# A minibinder against an LNS2/PITP domain-containing protein

The surface covered by this binder combines a short helix, an exposed strand edge and the loops beside them. It belongs to an LNS2/PITP domain-containing protein from Bacillota, and the sequence may represent just one domain.

Target sequence: MYSVLVFIDGTICDQRNRIQFVDTPYFNSEDNILSDLPTGGSLKCMTELSSKYKLIYIGARPDSYVDITRKWLKKVGFPEGEVYLGENQEERMKIVLELKDKNDFIAGIGDRWDDNELHLAIGCKSIILKEWEPNWDTVRKYI

Starting 80-residue binder: MSEEEELRILKEAFLEALQATIQELQRLERRKGEDDPETKALRAVALAMMRIFGEYLFDPNEAYIFEPADPAQDAREEAQ

Here is the predicted structure of the unmutated complex.
């Protein structure tokens, strides 16, 4: 079975409803994280992909937030999948290079140019979408 | 030709060069390994190109698609 790497914040998760809490200790509270919305159309597209591919989620949150991130995915109704978090690009690169040995990645989906770096290091197709407002028909066209 | 069209052509040419450079890096990694001096040099070029694109040319309102090198084509070429 082929795998698809999916970035979290900006790609499937819209955290813009938390912006009023930036610079407070509550910005990353459990209640605030769990209140994030999915980006428009992401839930439907991820559900479609999960019928054909193994989904692996990767994000830029601190590694200590893996459990709350899984709770969010389940709460919104995203398909189950492995979750990996690296706060910076160097940590995320180490993660994907380890995942490369264990998975046959067909594609990576993200919203920033440094997501493209990860996908190309893996050796898979890279799909970069508009942050917060991705057009999921692009994914359907190329995967 | 308008300035907008010239910039689009330049950006497309850069993306084509970047795509080709990344695919050549993948081919070289398969042939000589990651630690070979030629592989290290090409990786440094590819990373520099990616940084330049991300800093000066990337438009977050656009979608970008990058394809990997074709291993089947590489195998046929190596068999010559």
């Amino acid at each position: 079975m082929y795998s698809v790497l999916v970035f979290i914040d900006g790609t499937i998760c819209d955290q813009r409803n938390r912006i009023q809490f930036v610079d407070t200790p509550y910005f990353n509270s459990e209640d605030n994280i769990l209140s994030d919305l999915p980006t428009g159309g992401s839930l439907k597209c991820m559900t479609e992909l999960s019928s054909k591919y193994k989904l692996i989620y990767i994000g830029a949150r601190p590694d200590s937030y893996v459990d709350i991130t899984r709770k969010w995915l389940k709460k919104v109704g995203f398909p189950e999948g492995e979750v990996y978090l690296g706060e910076n690009q160097e940590e995320r690169m180490k993660i994907v290079l380890e995942l490369k040995d264990k998975n046959d990645f067909i594609a990576g989906i993200g919203d920033r140019w440094d997501d493209n770096e990860l996908h190309l290091a893996i050796g898979c197709k890279s799909i970069i979408l508009k942050e917060w407002e991705p057009n999921w028909d692009t994914v359907r066209k190329y995967i | 030709m308008s300035e907008e069209e010239e910039l689009r052509i330049l950006k497309e040419a850069f993306l084509e060069a970047l795509q080709a450079t990344i695919q050549e890096l993948q081919r070289l990694e398969r042939r000589k390994g990651e630690d070979d001096p030629e592989t290290k040099a090409l990786r440094a070029v590819a990373l520099a190109m990616m940084r330049i694109f991300g800093e000066y040319l990337f438009d977050p309102n656009e979608a970008y698609i990058f394809e990997p090198a074709d291993p089947a084509q590489d195998a046929r070429e190596e068999a010559q």

Every structure and binding effect here was computed, not observed.

At the start, the binder's helices lay against target Asn116 and Leu120, while its short strand paired with target Ser126 and Ile128. Below, mutated residues always belong to the binder, and the partners they touch belong to the target.

## Step 1

In p.Gly54Phe + p.Pro68Asn, the original helical glycine grazed Trp113, and the loop proline rested on Gly123, Cys124 and Lys125. According to the structural model, the pair decreased binding. The variant could not be placed reliably, leaving the cause unresolved, and the starting design remained the running best.

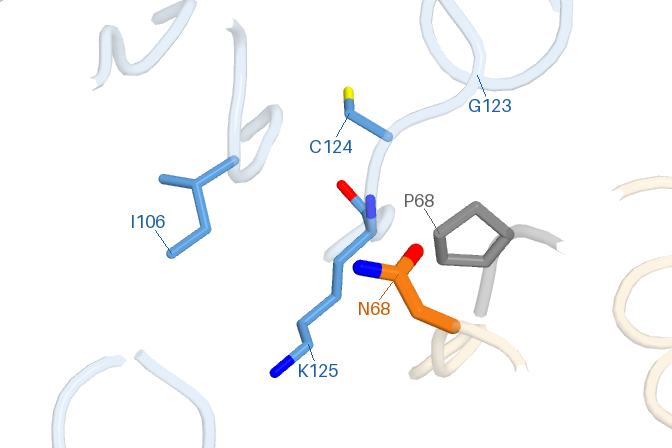
p.Pro68Asn near target Gly123, Cys124 and Lys125, with the old side chain gray, the new one orange and target residues blue. The close-ups each come from a single predicted structure, whose polar contacts are dashed; only those that persist from model to model count as bonds in the text.

## Step 2

Before p.Phe66Tyr + p.Glu67Gln + p.Pro68Ser, strand residue Phe66 lay against Asn116 and Ser126, Glu67 formed a salt bridge with Lys125, and Pro68 covered the Gly123–Lys125 turn. The set was a predicted setback and was dropped. No dependable complex emerged, though losing the charge pair may have contributed.

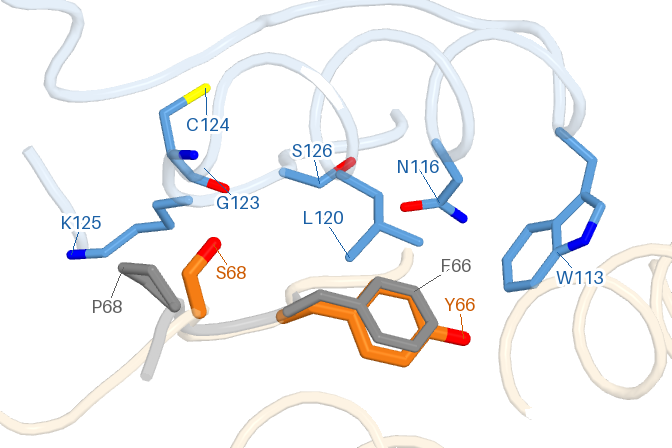
p.Phe66Tyr and p.Pro68Ser near target Asn116, Cys124, Lys125 and Ser126.

## Step 3

The mutations p.Gly54Lys + p.Asn61Glu + p.Glu62Arg replaced residues that only brushed Trp113, Lys130 and Ile128, respectively. The modelled variant engaged the target more strongly and became the running best. Lys54 lay on Trp113 and paired with Asp114, Glu61 paired with Lys130, and Arg62 stayed peripheral. Complementary charge plausibly helped, although no mutation could be credited individually.

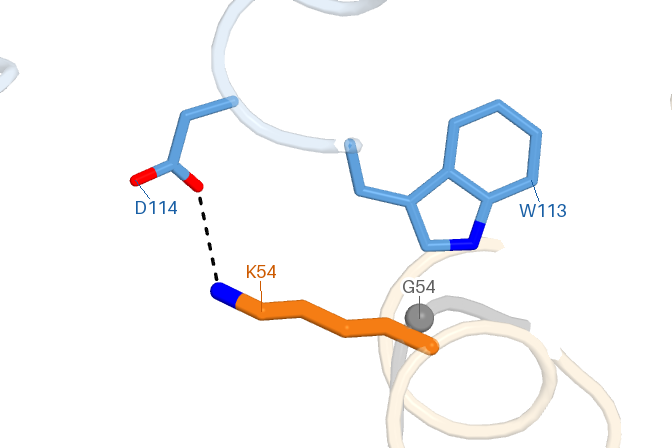
p.Gly54Lys beside target Trp113 and Asp114.

## Step 4

Ahead of p.Met50Leu + p.Phe58Tyr + p.Phe66Gly, helical Met50 touched Glu117, loop residue Phe58 touched Trp113, and Phe66 met Trp113 and Asn116. The changes greatly weakened predicted binding and were discarded. Leu50 and Tyr58 both contacted Trp113, and Tyr58 hydrogen-bonded to the Asp111 backbone, but Gly66 kept only its backbone pairing with Ser126. Flexible glycine may have loosened the strand.

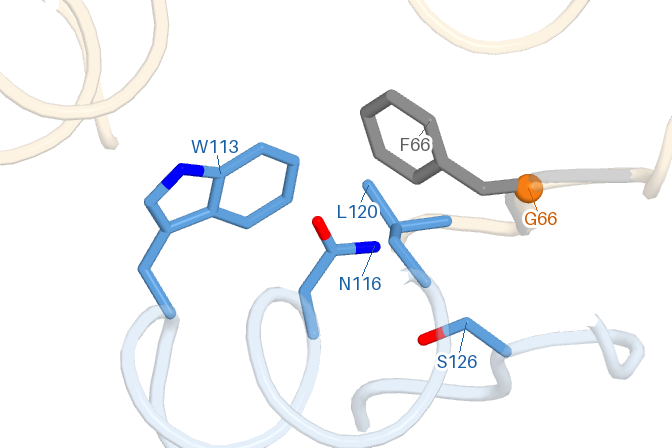
p.Phe66Gly near target Trp113, Asn116 and Ser126.

## Step 5

With p.Gln26Met + p.Lys54Glu, the first helix gave up a glutamine skimming Leu120 and Gly123, and the second gave up the lysine paired with Asp114. Computed affinity was badly compromised, so neither was kept. Met26 settled against Leu120 and Gly123, but Glu54 sat near Asp114 and Glu117. Repulsion from this acidic patch was the likely cause.

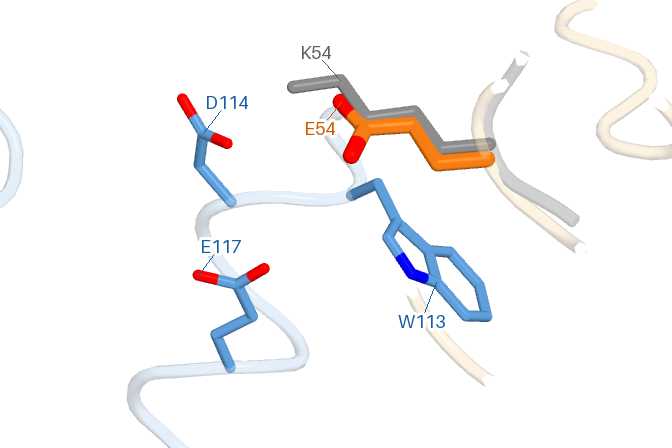
p.Lys54Glu beside target Trp113, Asp114 and Glu117.

## Step 6

In p.Lys32Arg + p.Val45Thr + p.Lys54Asn + p.Ala63Glu, the first two sites had no lasting contacts, Lys54 met Trp113 and Asp114, and Ala63 grazed Ile128, Leu129 and Thr138. The model expected binding to hold, and the running best stood. Asn54 kept Trp113 without the salt bridge, while Glu63 touched Leu129 and hydrogen-bonded to Thr138. Either the changes offset each other or the bridge mattered little.

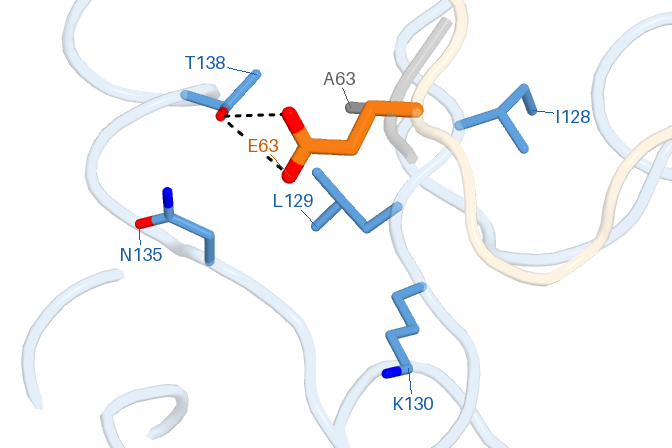
p.Ala63Glu near target Ile128, Leu129 and Thr138.

## Step 7

Before p.Gln26Glu + p.Phe53His + p.Arg62Gln, helical Phe53 rested on Trp113, while Gln26 skimmed Leu120 and Gly123, and Arg62 skimmed Ile128 and Lys130. According to the model, binding decreased sharply, and the set was dropped. Placement was uncertain, but polar histidine may have been a poor cover for the tryptophan.

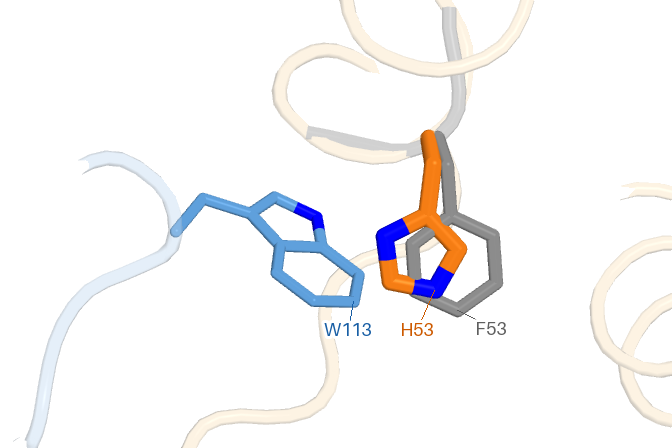
p.Phe53His near target Trp113, with the variant superimposed on the earlier design's pose.

## Step 8

The set p.Met50Val + p.Lys54Val + p.Glu67Lys altered residues facing Glu117, the Trp113–Asp114 pair and Lys125, respectively. It was a major predicted setback, yielded no trustworthy complex and was discarded. Branched valines tend to destabilize helices, and Lys67 would face another lysine, so either effect could have contributed.

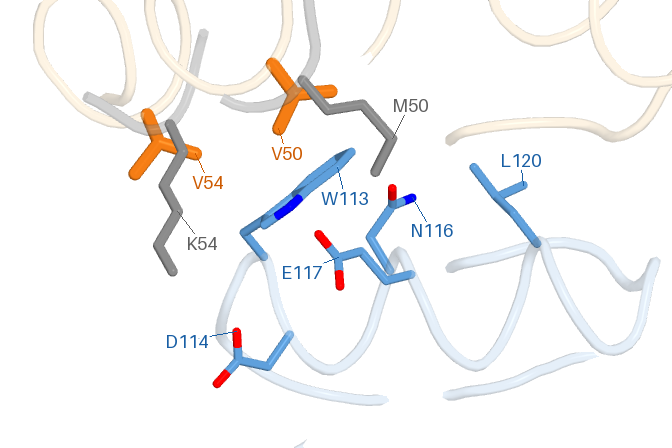
p.Met50Val and p.Lys54Val near target Trp113, Asp114 and Glu117.

## Step 9

Before p.Ile22Met + p.Pro60Asp + p.Ile65Val + p.Pro68His, Ile22 touched Leu120, Pro60 brushed Lys130, Ile65 lay on Ile127 and Tyr142, and Pro68 covered Gly123–Lys125. The modelled variant engaged the target far less strongly and was not kept. His68 retained only Cys124, while the other sites kept their partners and Val65 added Lys125. The contacts did not single out a cause.

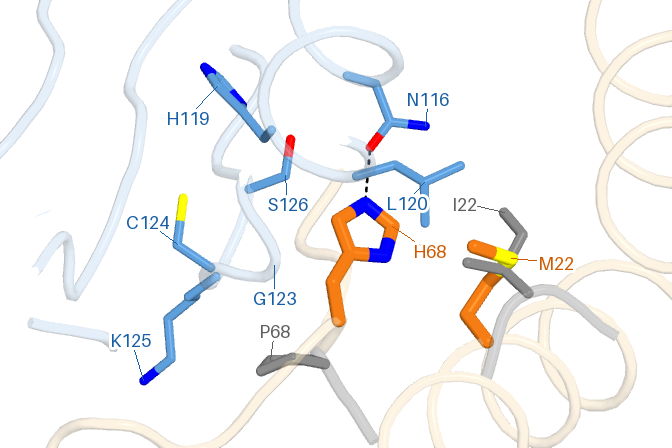
p.Pro68His and p.Ile22Met near target Leu120, Gly123, Cys124 and Lys125.

## Step 10

The mutation p.Glu61Asp shortened the loop acid that leaned on and paired with Lys130. It left predicted binding essentially as it was, and Glu61 stayed. Asp61 lost the packing but preserved the salt bridge, suggesting that length mattered little here.

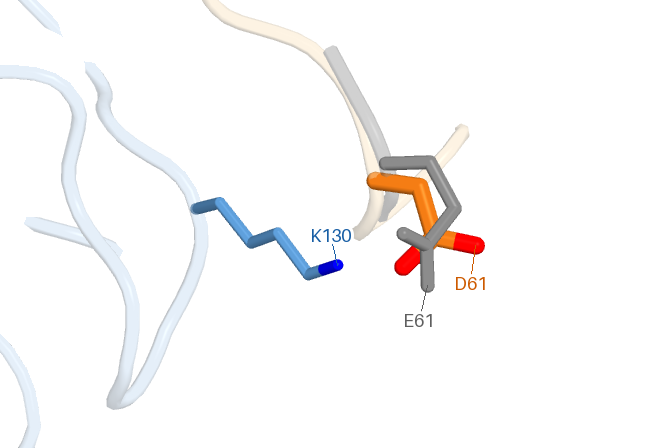
p.Glu61Asp beside target Lys130.

## Step 11

In p.Met50Leu + p.Leu57Phe, both on the second helix, the original methionine touched Glu117 and the leucine had no regular partner. Computed affinity improved, making this the running best. Leu50 nestled against Trp113, Asn116 and Glu117, with a backbone hydrogen bond to Trp113, while Phe57 made no lasting contact. Binder Leu25 also reached Leu120. The helices may have seated better, though leucine had also appeared in step 4 and was never tested alone.

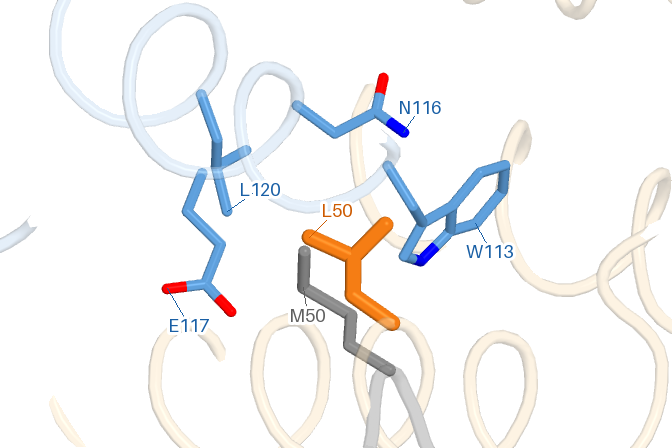
p.Met50Leu among target Trp113, Asn116, Glu117 and Leu120.

## Step 12

The mutation p.Ile65Val trimmed the strand residue lying on Ile127 and Tyr142. The model expected binding to fall steeply, so Ile65 stayed. Valine kept both partners and added Lys125, but binder Gln26 lost a hydrogen bond to Gly123, and binder Leu47 left Leu120. The local contacts did not explain the drop, which may have reflected a shift of the helices.

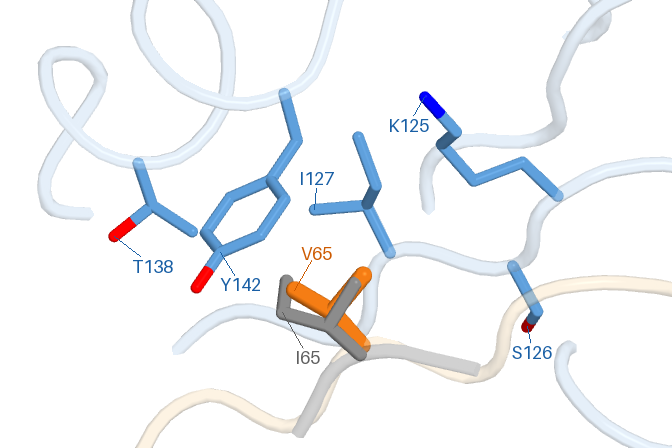
p.Ile65Val near target Lys125, Ile127 and Tyr142.

## Step 13

The set p.Lys54Gly + p.Glu61Asn + p.Pro68Trp replaced the partners of Asp114 and Lys130, along with the proline on Cys124 and Lys125. According to the model, binding decreased greatly, and the set was dropped. Both salt bridges vanished. Trp68 spread across Leu120, Gly123 and Cys124, while binder Leu25 and Leu47 lost Leu120, suggesting that the bulky ring displaced the helices.

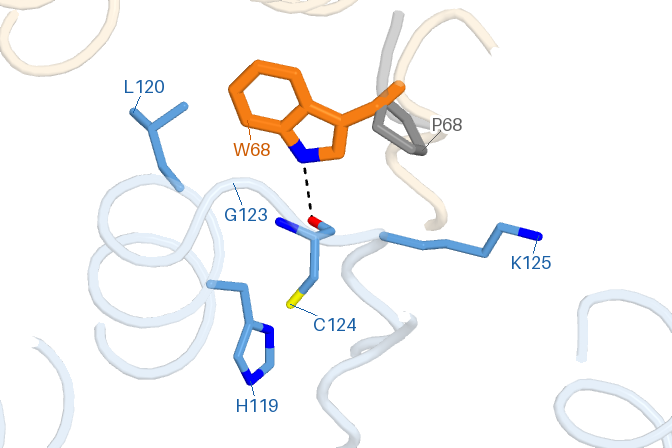
p.Pro68Trp near target Leu120, Gly123 and Cys124.

## Step 14

Before p.Leu25Met + p.Phe58Leu + p.Glu61Phe, these positions met Leu120, Trp113 and Lys130, respectively. The combination was a severe predicted setback and was discarded. No credible placement emerged, but removing both an aromatic neighbor of Trp113 and the acid beside Lys130 could have been costly.

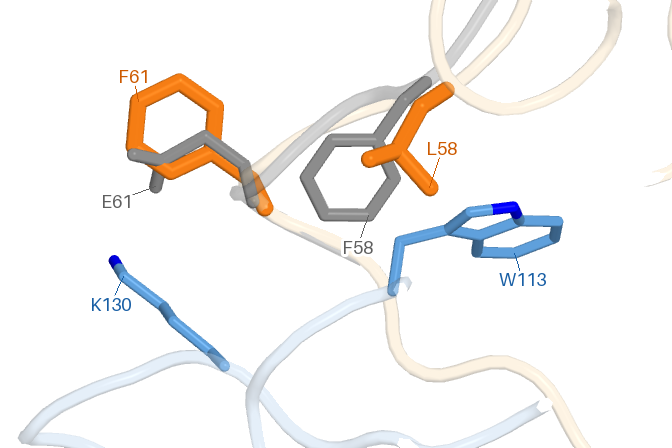
p.Glu61Phe and p.Phe58Leu near target Lys130 and Trp113, with the variant overlaid on the earlier design's pose.

## Step 15

The mutation p.Phe66Ile replaced the strand's ring against Trp113, Asn116 and Ser126. The modelled variant engaged the target more strongly and became the running best. Ile66 kept only the backbone pairing with Ser126, so added contacts could not explain the gain. Isoleucine favors strand geometry, which may have mattered more than the ring's packing and would fit the result with glycine.

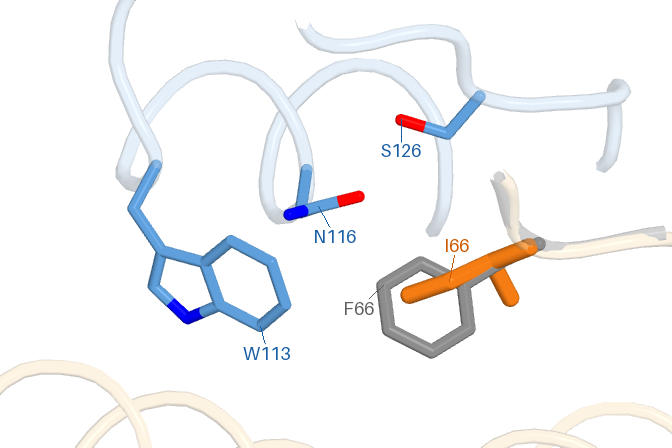
p.Phe66Ile near target Trp113, Asn116 and Ser126.

## Step 16

Before p.Glu61Asp + p.Arg62Glu + p.Ile65Val + p.Pro68Ala, Glu61 paired with Lys130, Arg62 grazed Ile128, Ile65 lay on Ile127 and Tyr142, and Pro68 touched Cys124 and Lys125. The set strengthened predicted binding and became the running best. All four sites kept their partners, while binder Glu29 and Glu34 gained salt bridges to Lys100, and binder Leu25 returned to Leu120. These distant gains may have helped. Given step 12, valine's effect seemed to depend on its surroundings.

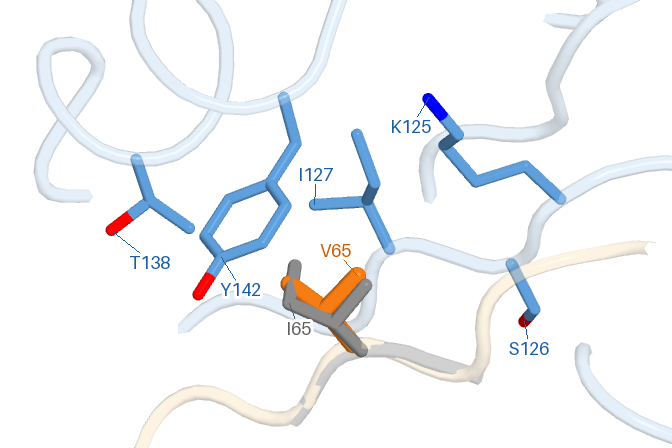
p.Ile65Val near target Lys125, Ile127 and Tyr142.

## Step 17

In p.Leu18Lys + p.Pro60Glu + p.Asp61Arg, the original helical leucine touched Trp113, the proline brushed Lys130 and Glu131, and the aspartate paired with Lys130. Computed affinity was heavily compromised, and the set was dropped. The complex was too uncertain to interpret, but charge in a hydrophobic patch and arginine facing Lys130 were both plausible liabilities.

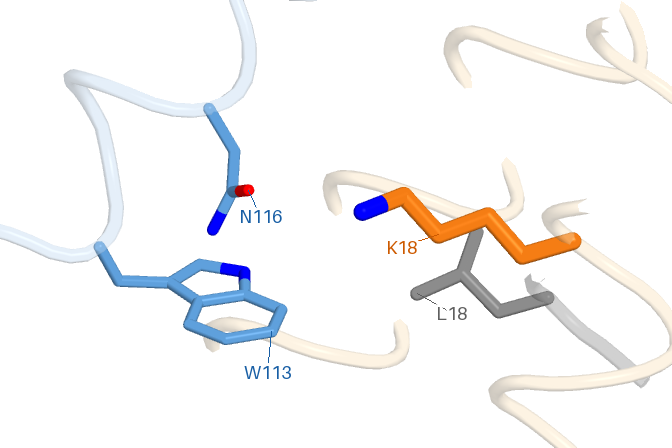
p.Leu18Lys near target Trp113 and Asn116, with the variant superimposed on the earlier design's pose.

## Step 18

The mutation p.Lys54Gly removed the side chain that lay on Trp113 and paired with Asp114. The model expected binding to hold, and Lys54 stayed. Glycine only grazed Trp113, and binder Leu18 and Leu25 lost their contacts. The salt bridge therefore seemed dispensable here, consistent with step 6.

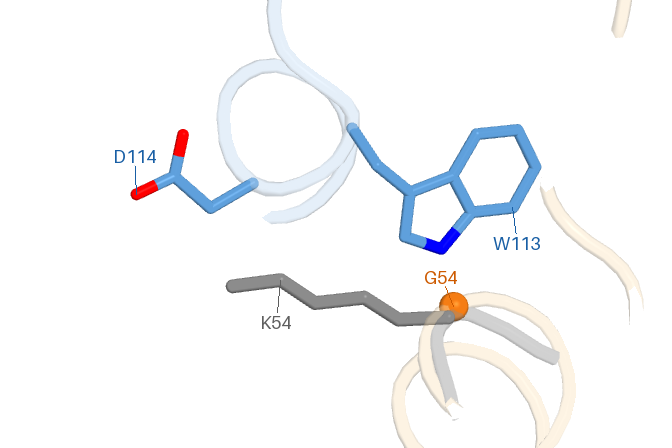
p.Lys54Gly beside target Trp113 and Asp114.

## Step 19

Before p.Asp61Glu + p.Ala63Pro + p.Val65Thr + p.Glu67Lys, Asp61 paired with Lys130, Ala63 touched Leu129, Val65 lay on Ile127 and Tyr142, and Glu67 paired with Lys125. According to the model, binding decreased drastically, and the set was discarded. With no reliable complex, the cause stayed open: proline could distort the strand's approach, threonine added polarity, and lysine reversed a complementary charge.

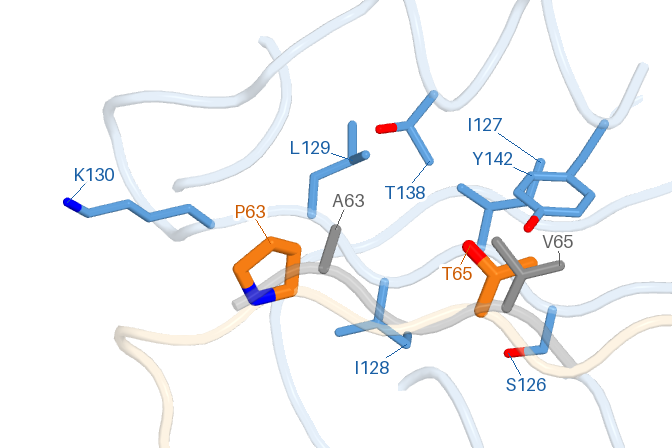
p.Val65Thr and p.Ala63Pro near target Ile127, Leu129 and Tyr142.

## The resulting design

The best design overall came from step 16, with a confidently modelled interface and far better predicted binding than the start. It carried p.Met50Leu + p.Gly54Lys + p.Leu57Phe + p.Asn61Asp + p.Ile65Val + p.Phe66Ile + p.Pro68Ala.

Final sequence: MSEEEELRILKEAFLEALQATIQELQRLERRKGEDDPETKALRAVALAMLRIFKEYFFDPDEAYVIEAADPAQDAREEAQ

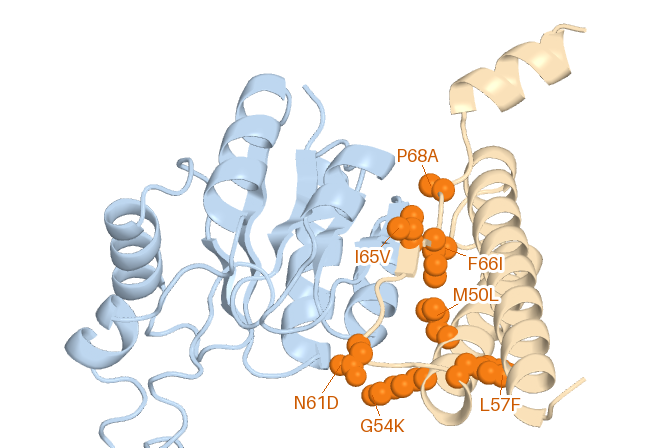
The whole final complex, with the target pale blue, the binder pale orange and side chains that differ from the start as orange spheres.

## What the target wants

The predictions favored hydrophobic cover for target Trp113 and Leu120. Binder Leu18, Phe53, Phe58 and Tyr64 surrounded the tryptophan, binder Ile22, Leu25, Ala46 and Leu47 met the leucine, and binder Leu50 spanned both.

They also favored a strand pairing through binder positions 64 and 66 with target Ile128 and Ser126. Isoleucine was preferred to phenylalanine at 66, position 65 suited isoleucine or valine depending on context, and position 68 suited compact proline or alanine.

Around this core, the favored designs placed acids at binder 61 and 67 opposite target Lys130 and Lys125, and at 29 and 34 opposite target Lys100. Binder Arg51 and Lys54 met target Glu117 and Asp114, although that lysine appeared optional.

The predictions argued against an acid at binder 54, positive charge at 61 or 67, glycine at 66, bulky rings at 68 and polar replacements at 18 or 53. Those warnings came from combined mutations, so each remains an inference.